# Mutations in a nanobody against thioredoxin

A helical phenylalanine, with an aspartate-bearing loop nearby, was the most distinctive residue of the site examined on thioredoxin from Eubacteriales. All structures and outcomes described here were computed predictions, and none was tested by experiment.

Target sequence: MSVRANKDTFESEINEAEKLVIADFYSDSCVPCKRMSPLLAETEEEDPEGIKLVKLNINFDGETAQKYNVTSVPTLVFFKDGAEKARLTGAVKKAQLTETINSID

Starting nanobody sequence: QLQLVESGGGLVQAGGSMRLSCAASGSINSDAMGWHRQAPGKQRELVAAITAIGIRYDDSVKGRFTISRDNTKNTVYLQMNSLKVEDTAVYYCARLVIRGGFWRIYWGQGTQVTVSS

Predicted starting complex, target first:
Amino acid sequence: MSVRANKDTFESEINEAEKLVIADFYSDSCVPCKRMSPLLAETEEEDPEGIKLVKLNINFDGETAQKYNVTSVPTLVFFKDGAEKARLTGAVKKAQLTETINSID
Amino acid sequence: QLQLVESGGGLVQAGGSMRLSCAASGSINSDAMGWHRQAPGKQRELVAAITAIGIRYDDSVKGRFTISRDNTKNTVYLQMNSLKVEDTAVYYCARLVIRGGFWRIYWGQGTQVTVSS
């Protein structure tokens, strides 16, 4: 279930989930981010009970991205039980995304 | 190296209008530009932002404030109408620059807007 977060909601969206959370840090002017969007949506749709996609647009919430040490876009941060478990920087292919997800219990 | 020069702040009566300007060094065509404000004792908050594909306003200013940009002058504006005392704050121009996927936010010095009743 895709959620658009901001600085007021990001922590609760991450911490209150009972699923693996994939936080997608992106920008409106980021071409590789646009390519990642359908891949991430497909991944959530394939496992909606196990995966929650949370999107954060740095154009409007860059200070939140700085708090999580996100210095480039796209960046995916994987959270489980409120803790960061993995991070991928730059555009990735489906196989790498799947491999990263499977490495997290 | 990137500079943002803000102007237009000051004292205004409630119900009045004021226009803020932010002149940027270099082209702003591909940047996200915005106005934020910080009232005494509060966190800095987004007021309005303009990107290549859209504009967003905070709900508290929607319908009263208008953000616009003039890319030929590398300037962004905030037209503030129907001002209220609660609009009193330091207003900051923000410029988000992305190059090769890496990004930074540049801030202006801030300009005080005071709305008196």

Residues were numbered sequentially along each chain, not by an antibody scheme. All mutations were in the binder, and each round began from the running best.

(1) I53L changed a CDR2 residue that lay against target D28. In silico, the mutation left affinity about the same, and it was not kept. Leucine still met D28, although binder I98 lost contact with target V73. The two isomers appeared interchangeable here.

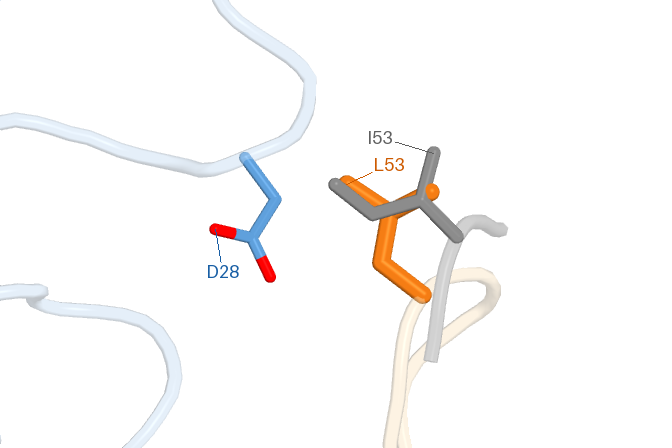
I53L beside target D28, with the old side chain in gray, the new one in orange and the target in blue. The close-ups each come from a single predicted structure, whose polar contacts are dashed; a bond that most other predictions lack is treated as absent in the text.

(2) R56W replaced a CDR2 arginine that rested on target F60. Relative to the running best, predicted affinity was lowered, and arginine stayed. The complex could not be modelled reliably, so no contacts were available to explain the loss.

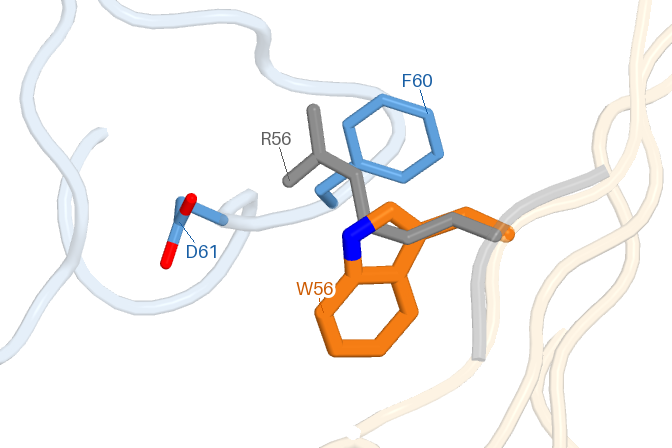
R56W with target F60 and D61.

(3) G54Q added a side chain at a CDR2 position that had no steady target contact. It rendered the binder far more potent in predicted binding and gave the new running best. Q54 hydrogen-bonded to target D28 and packed against both D28 and F60, while binder T51 also settled against D28. Glutamine probably filled unused space, offering its amide to the carboxylate and its methylenes to the ring.

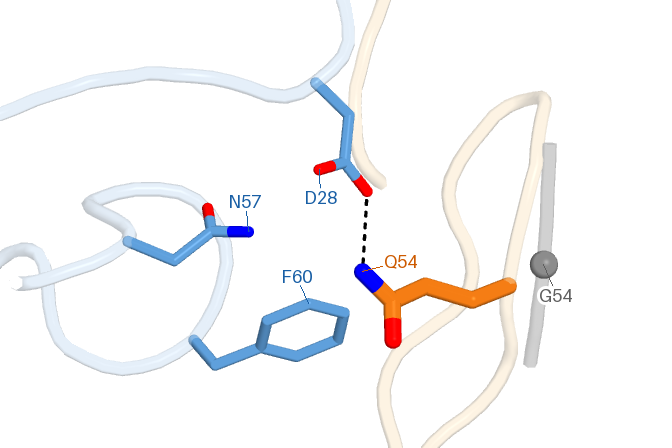
G54Q with target D28, N57 and F60.

(4) R56L+W103L replaced the arginine on target F60 and a CDR3 tryptophan that touched target I58, G62, A65, Q66, V70, T71 and S72. In silico, the pair lowered affinity greatly and was dropped. L56 still met F60, but L103 retained only T71, and binder G101 lost its backbone hydrogen bond to target V73. Leucine may have been too small for the tryptophan's niche, although the two mutations were not separated.

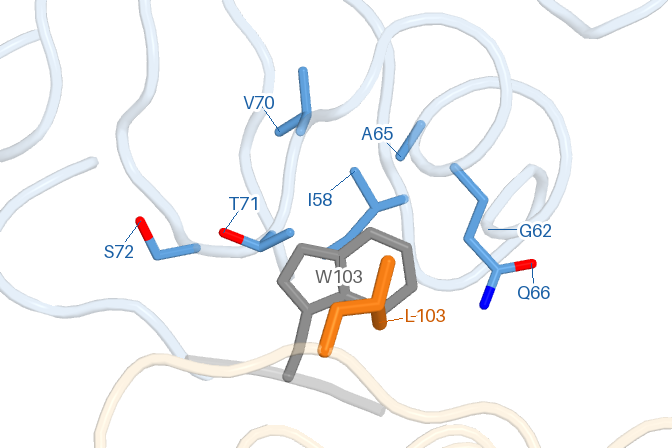
W103L with target I58, G62, A65, Q66, V70, T71 and S72.

(5) W103F exchanged the same tryptophan, which also hydrogen-bonded to the backbone of target V70 and T71. Predicted affinity was raised over the running best, and the mutation was carried forward. F103 gave up the V70 bond and contact with target G62 and Q66, but kept the rest and reached V73. Binder I105 gained target E63 and Q66, while binder T51 lost D28. The smaller ring presumably fitted well enough to make the indole hydrogen bond dispensable.

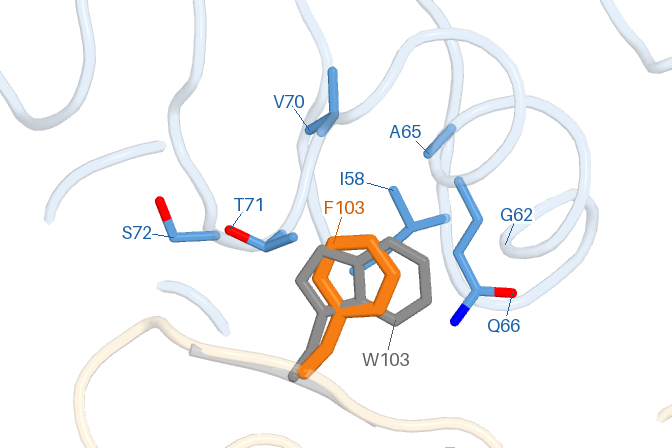
W103F with target I58, G62, A65, Q66, V70, T71 and S72.

(6) F102R put a charge in place of a CDR3 ring that leaned on target S72. It rendered the binder neither more nor less potent in modelled binding and was set aside. Arginine only grazed target T71 and S72, suggesting that the ring's contact had contributed little.

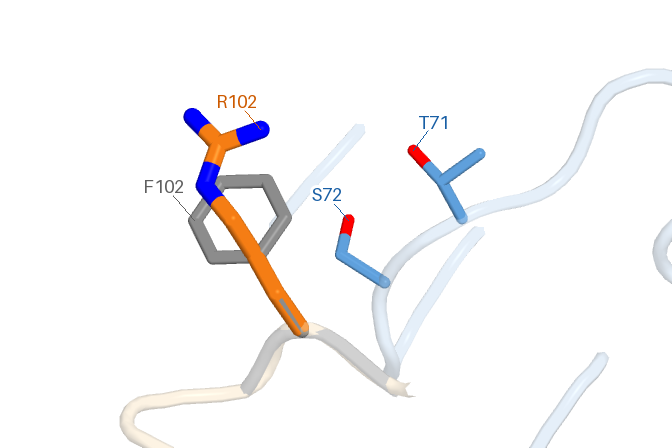
F102R with target T71 and S72.

(7) A32L+R56F altered a CDR1 alanine next to target N59 and the arginine on target F60. In silico, the pair lowered affinity, leaving the running best unchanged. Both new side chains kept those partners, but binder T51 lost N59 and F60, and binder Q54 lost F60. Added bulk may have displaced CDR2, though neither mutation could be blamed alone.

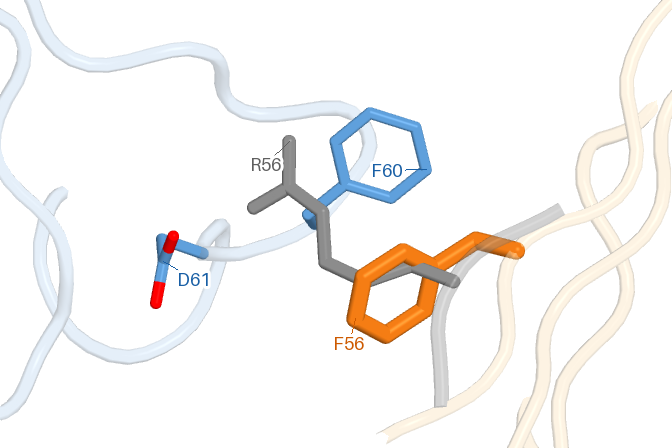
R56F with target F60 and D61.

(8) I105L changed a CDR3 residue lying along target G62, E63 and Q66. Relative to the running best, computed affinity was essentially neither raised nor lowered, and isoleucine remained. Leucine touched the same residues, so this helical surface seemed indifferent to where the side chain branched.

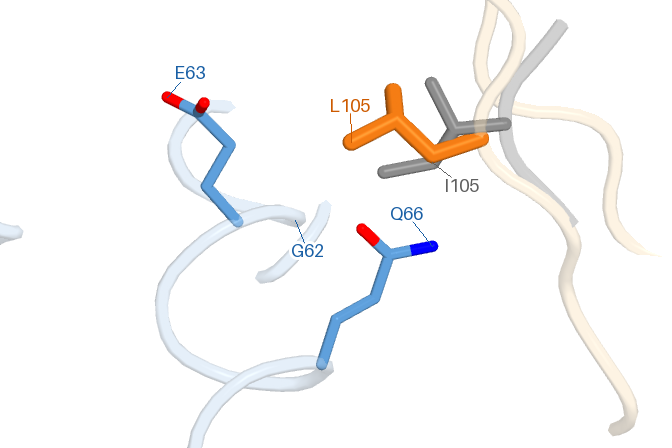
I105L with target G62, E63 and Q66.

(9) A32S added a hydroxyl to the alanine beside target N59. It rendered the binder more potent in predicted binding and joined the running best. Serine stayed against N59, while binder T51 regained packing and a hydrogen bond with target D28, and binder L46 met target F60. A small polar residue plausibly suited the asparagine's surroundings and let CDR2 seat closely, although serine formed no hydrogen bond to the target in this model.

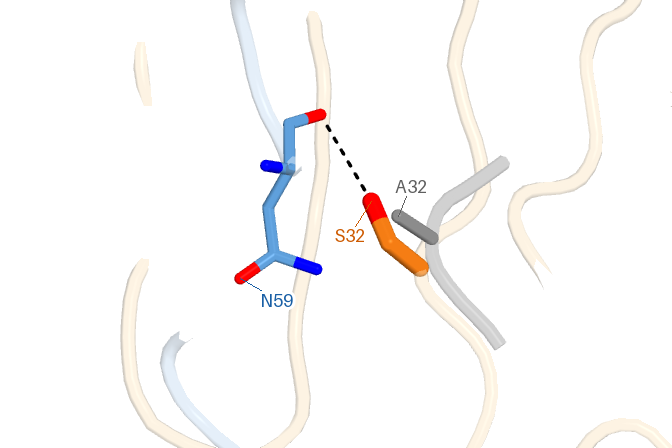
A32S with target N59.

(10) S32A+Q54A removed the hydroxyl near target N59 and the glutamine that bonded to target D28 and touched F60. In silico, the pair reduced affinity and was discarded. A32 still met N59, but A54 scarcely reached F60, and binder positions 51 and 54 both lost their bonds to D28. This agreed with rounds 3 and 9, although each mutation's share was unresolved.

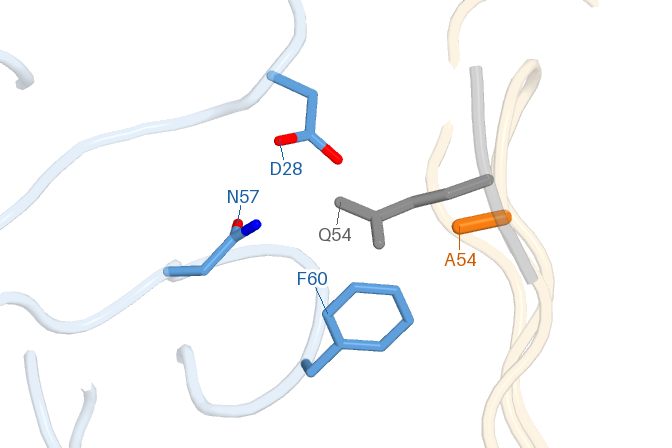
Q54A with target D28, N57 and F60.

(11) R56E reversed the charge of the arginine on target F60. Predicted affinity fell below that of the running best, which was retained. Glutamate kept the F60 contact and formed a salt bridge with target R4, but binder T51 and I53 both lost target D28. The new ion pair apparently did not repay those losses.

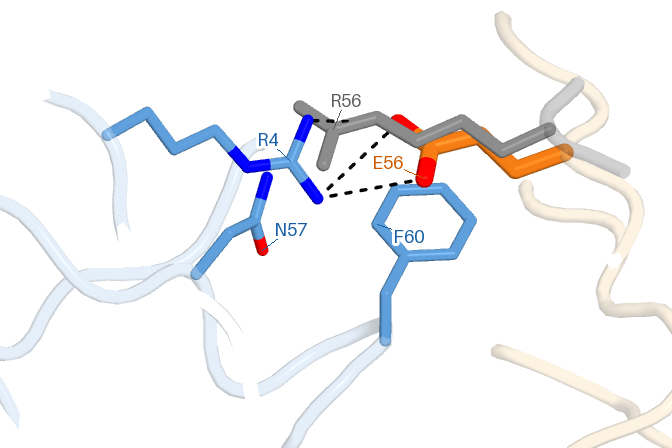
R56E with target R4, N57 and F60.

(12) F102V shortened the CDR3 side chain that touched target S72. It left the binder about equally potent in computed binding and was not adopted. Valine, like arginine earlier, only brushed target T71 and S72, again implying a tolerant position.

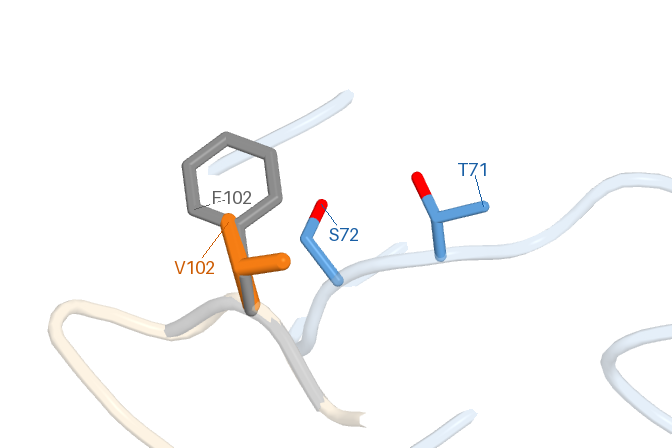
F102V with target T71 and S72.

(13) R56I substituted a branched hydrophobic residue for the arginine against target F60. In silico, affinity declined, and the mutation was dropped. Isoleucine still packed against F60 and nothing was lost elsewhere, so the contacts did not explain the result.

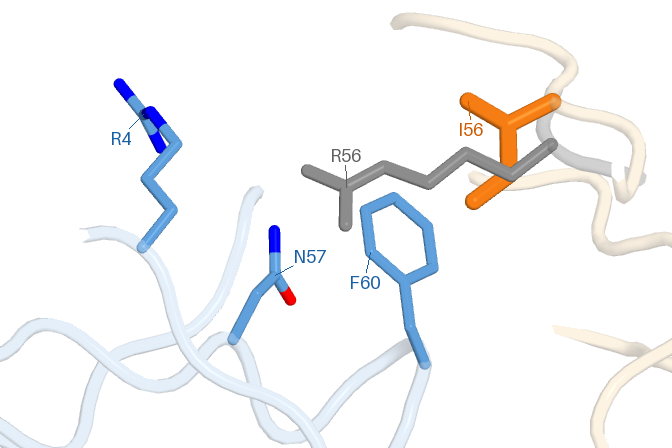
R56I with target R4, N57 and F60.

(14) I53Y+F103W enlarged the residue beside target D28 and the ring that touched target I58, Q66 and V70 through V73. Relative to the running best, modelled affinity was lowered, and neither mutation was kept. Y53 stayed on D28. W103 recovered its earlier contacts but did not reach V73, and binder I105 lost Q66. The result fitted the preference for phenylalanine in round 5, although the tyrosine may also have contributed.

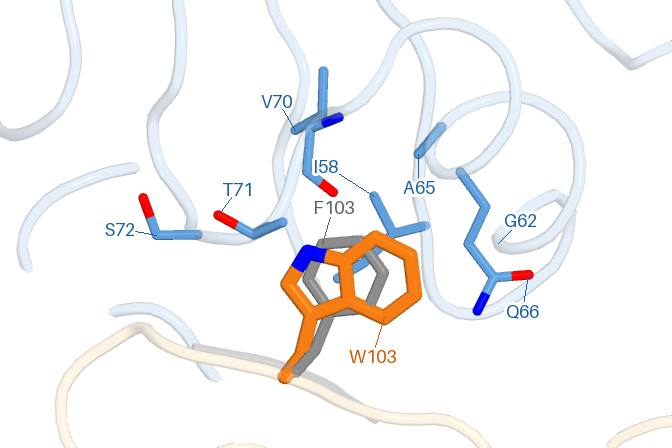
F103W with target I58, G62, A65, Q66, V70, T71 and S72.

(15) R56E+V97D placed acidic residues at the arginine on target F60 and at a CDR3 valine with no steady target contact. The pair rendered the binder more potent in predicted binding and became the running best. E56 touched F60 and paired with target R4, this time with the D28 contacts intact. Binder S32 gained a hydrogen bond to target N59, while binder F103 lost target V73. Because R56E alone had fared worse on the same background, V97D evidently made the difference. D97 made no steady target contact either, so its effect was presumably indirect, perhaps through loop shape or overall charge.

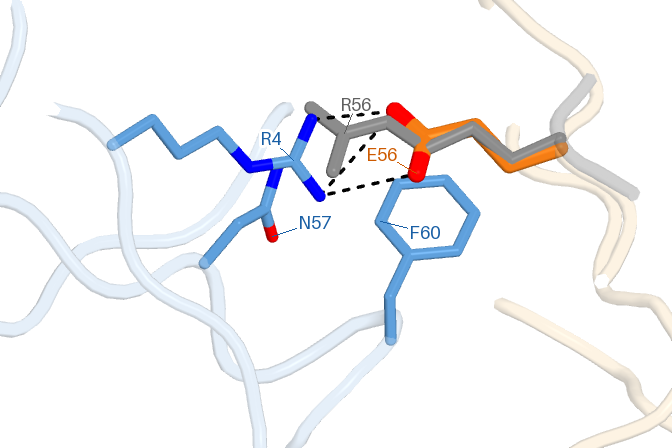
R56E with target R4, N57 and F60.

(16) T51H replaced a CDR2 threonine that hydrogen-bonded to target D28 and nestled among D28, N59 and F60. In silico, the mutation lowered affinity sharply and was not kept. Histidine retained N59 and F60 but lost D28. Binder I53 also left D28, binder Q54 lost its hydrogen bond there, and binder L46 left F60. The imidazole was probably too large for this junction.

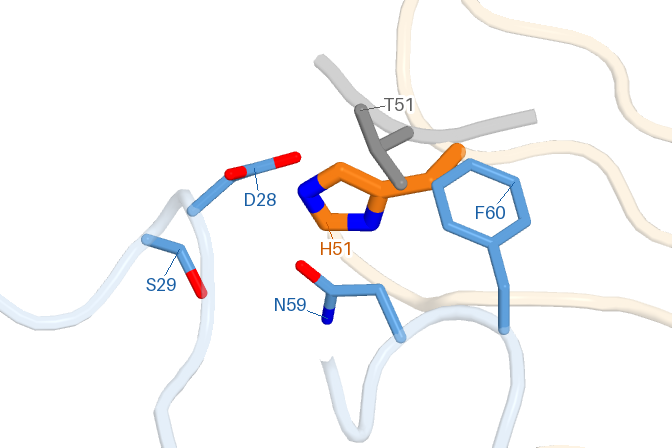
T51H with target D28, S29, N59 and F60.

The best design overall came from round 15 and carried A32S+G54Q+R56E+V97D+W103F. It was predicted to bind far better than the starting nanobody, and its interface was modelled with confidence.

Final nanobody sequence: QLQLVESGGGLVQAGGSMRLSCAASGSINSDSMGWHRQAPGKQRELVAAITAIQIEYDDSVKGRFTISRDNTKNTVYLQMNSLKVEDTAVYYCARLDIRGGFFRIYWGQGTQVTVSS

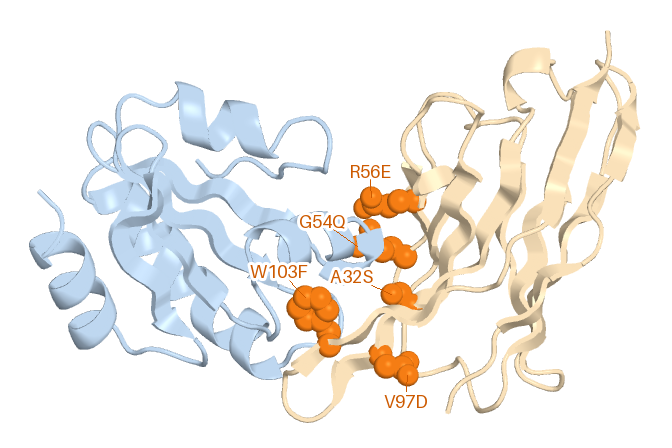
The whole final complex, with the target in pale blue, the binder in pale orange and the side chains that differ from the start as orange spheres.

Taken together, the predictions favored a binder that held two patches of the target. At target D28, N59 and F60, they favored small hydroxyl-bearing residues at binder positions 32 and 51, with a glutamine at 54 long enough to reach both aspartate and ring. Between target I58 and the V70 to V73 loop, they favored an aromatic residue at binder position 103, phenylalanine over tryptophan, supported by backbone hydrogen bonds from binder positions 101 and 103. At binder position 56, arginine outperformed every single replacement, and glutamate was favored only alongside D97. Binder positions 53 and 105 accepted leucine, and 102 accepted arginine or valine. The changes to avoid were bulk at 51, a missing side chain at 54, hydrophobic replacements at 56 and, on the weaker evidence of paired mutations, leucine at 32 or 103.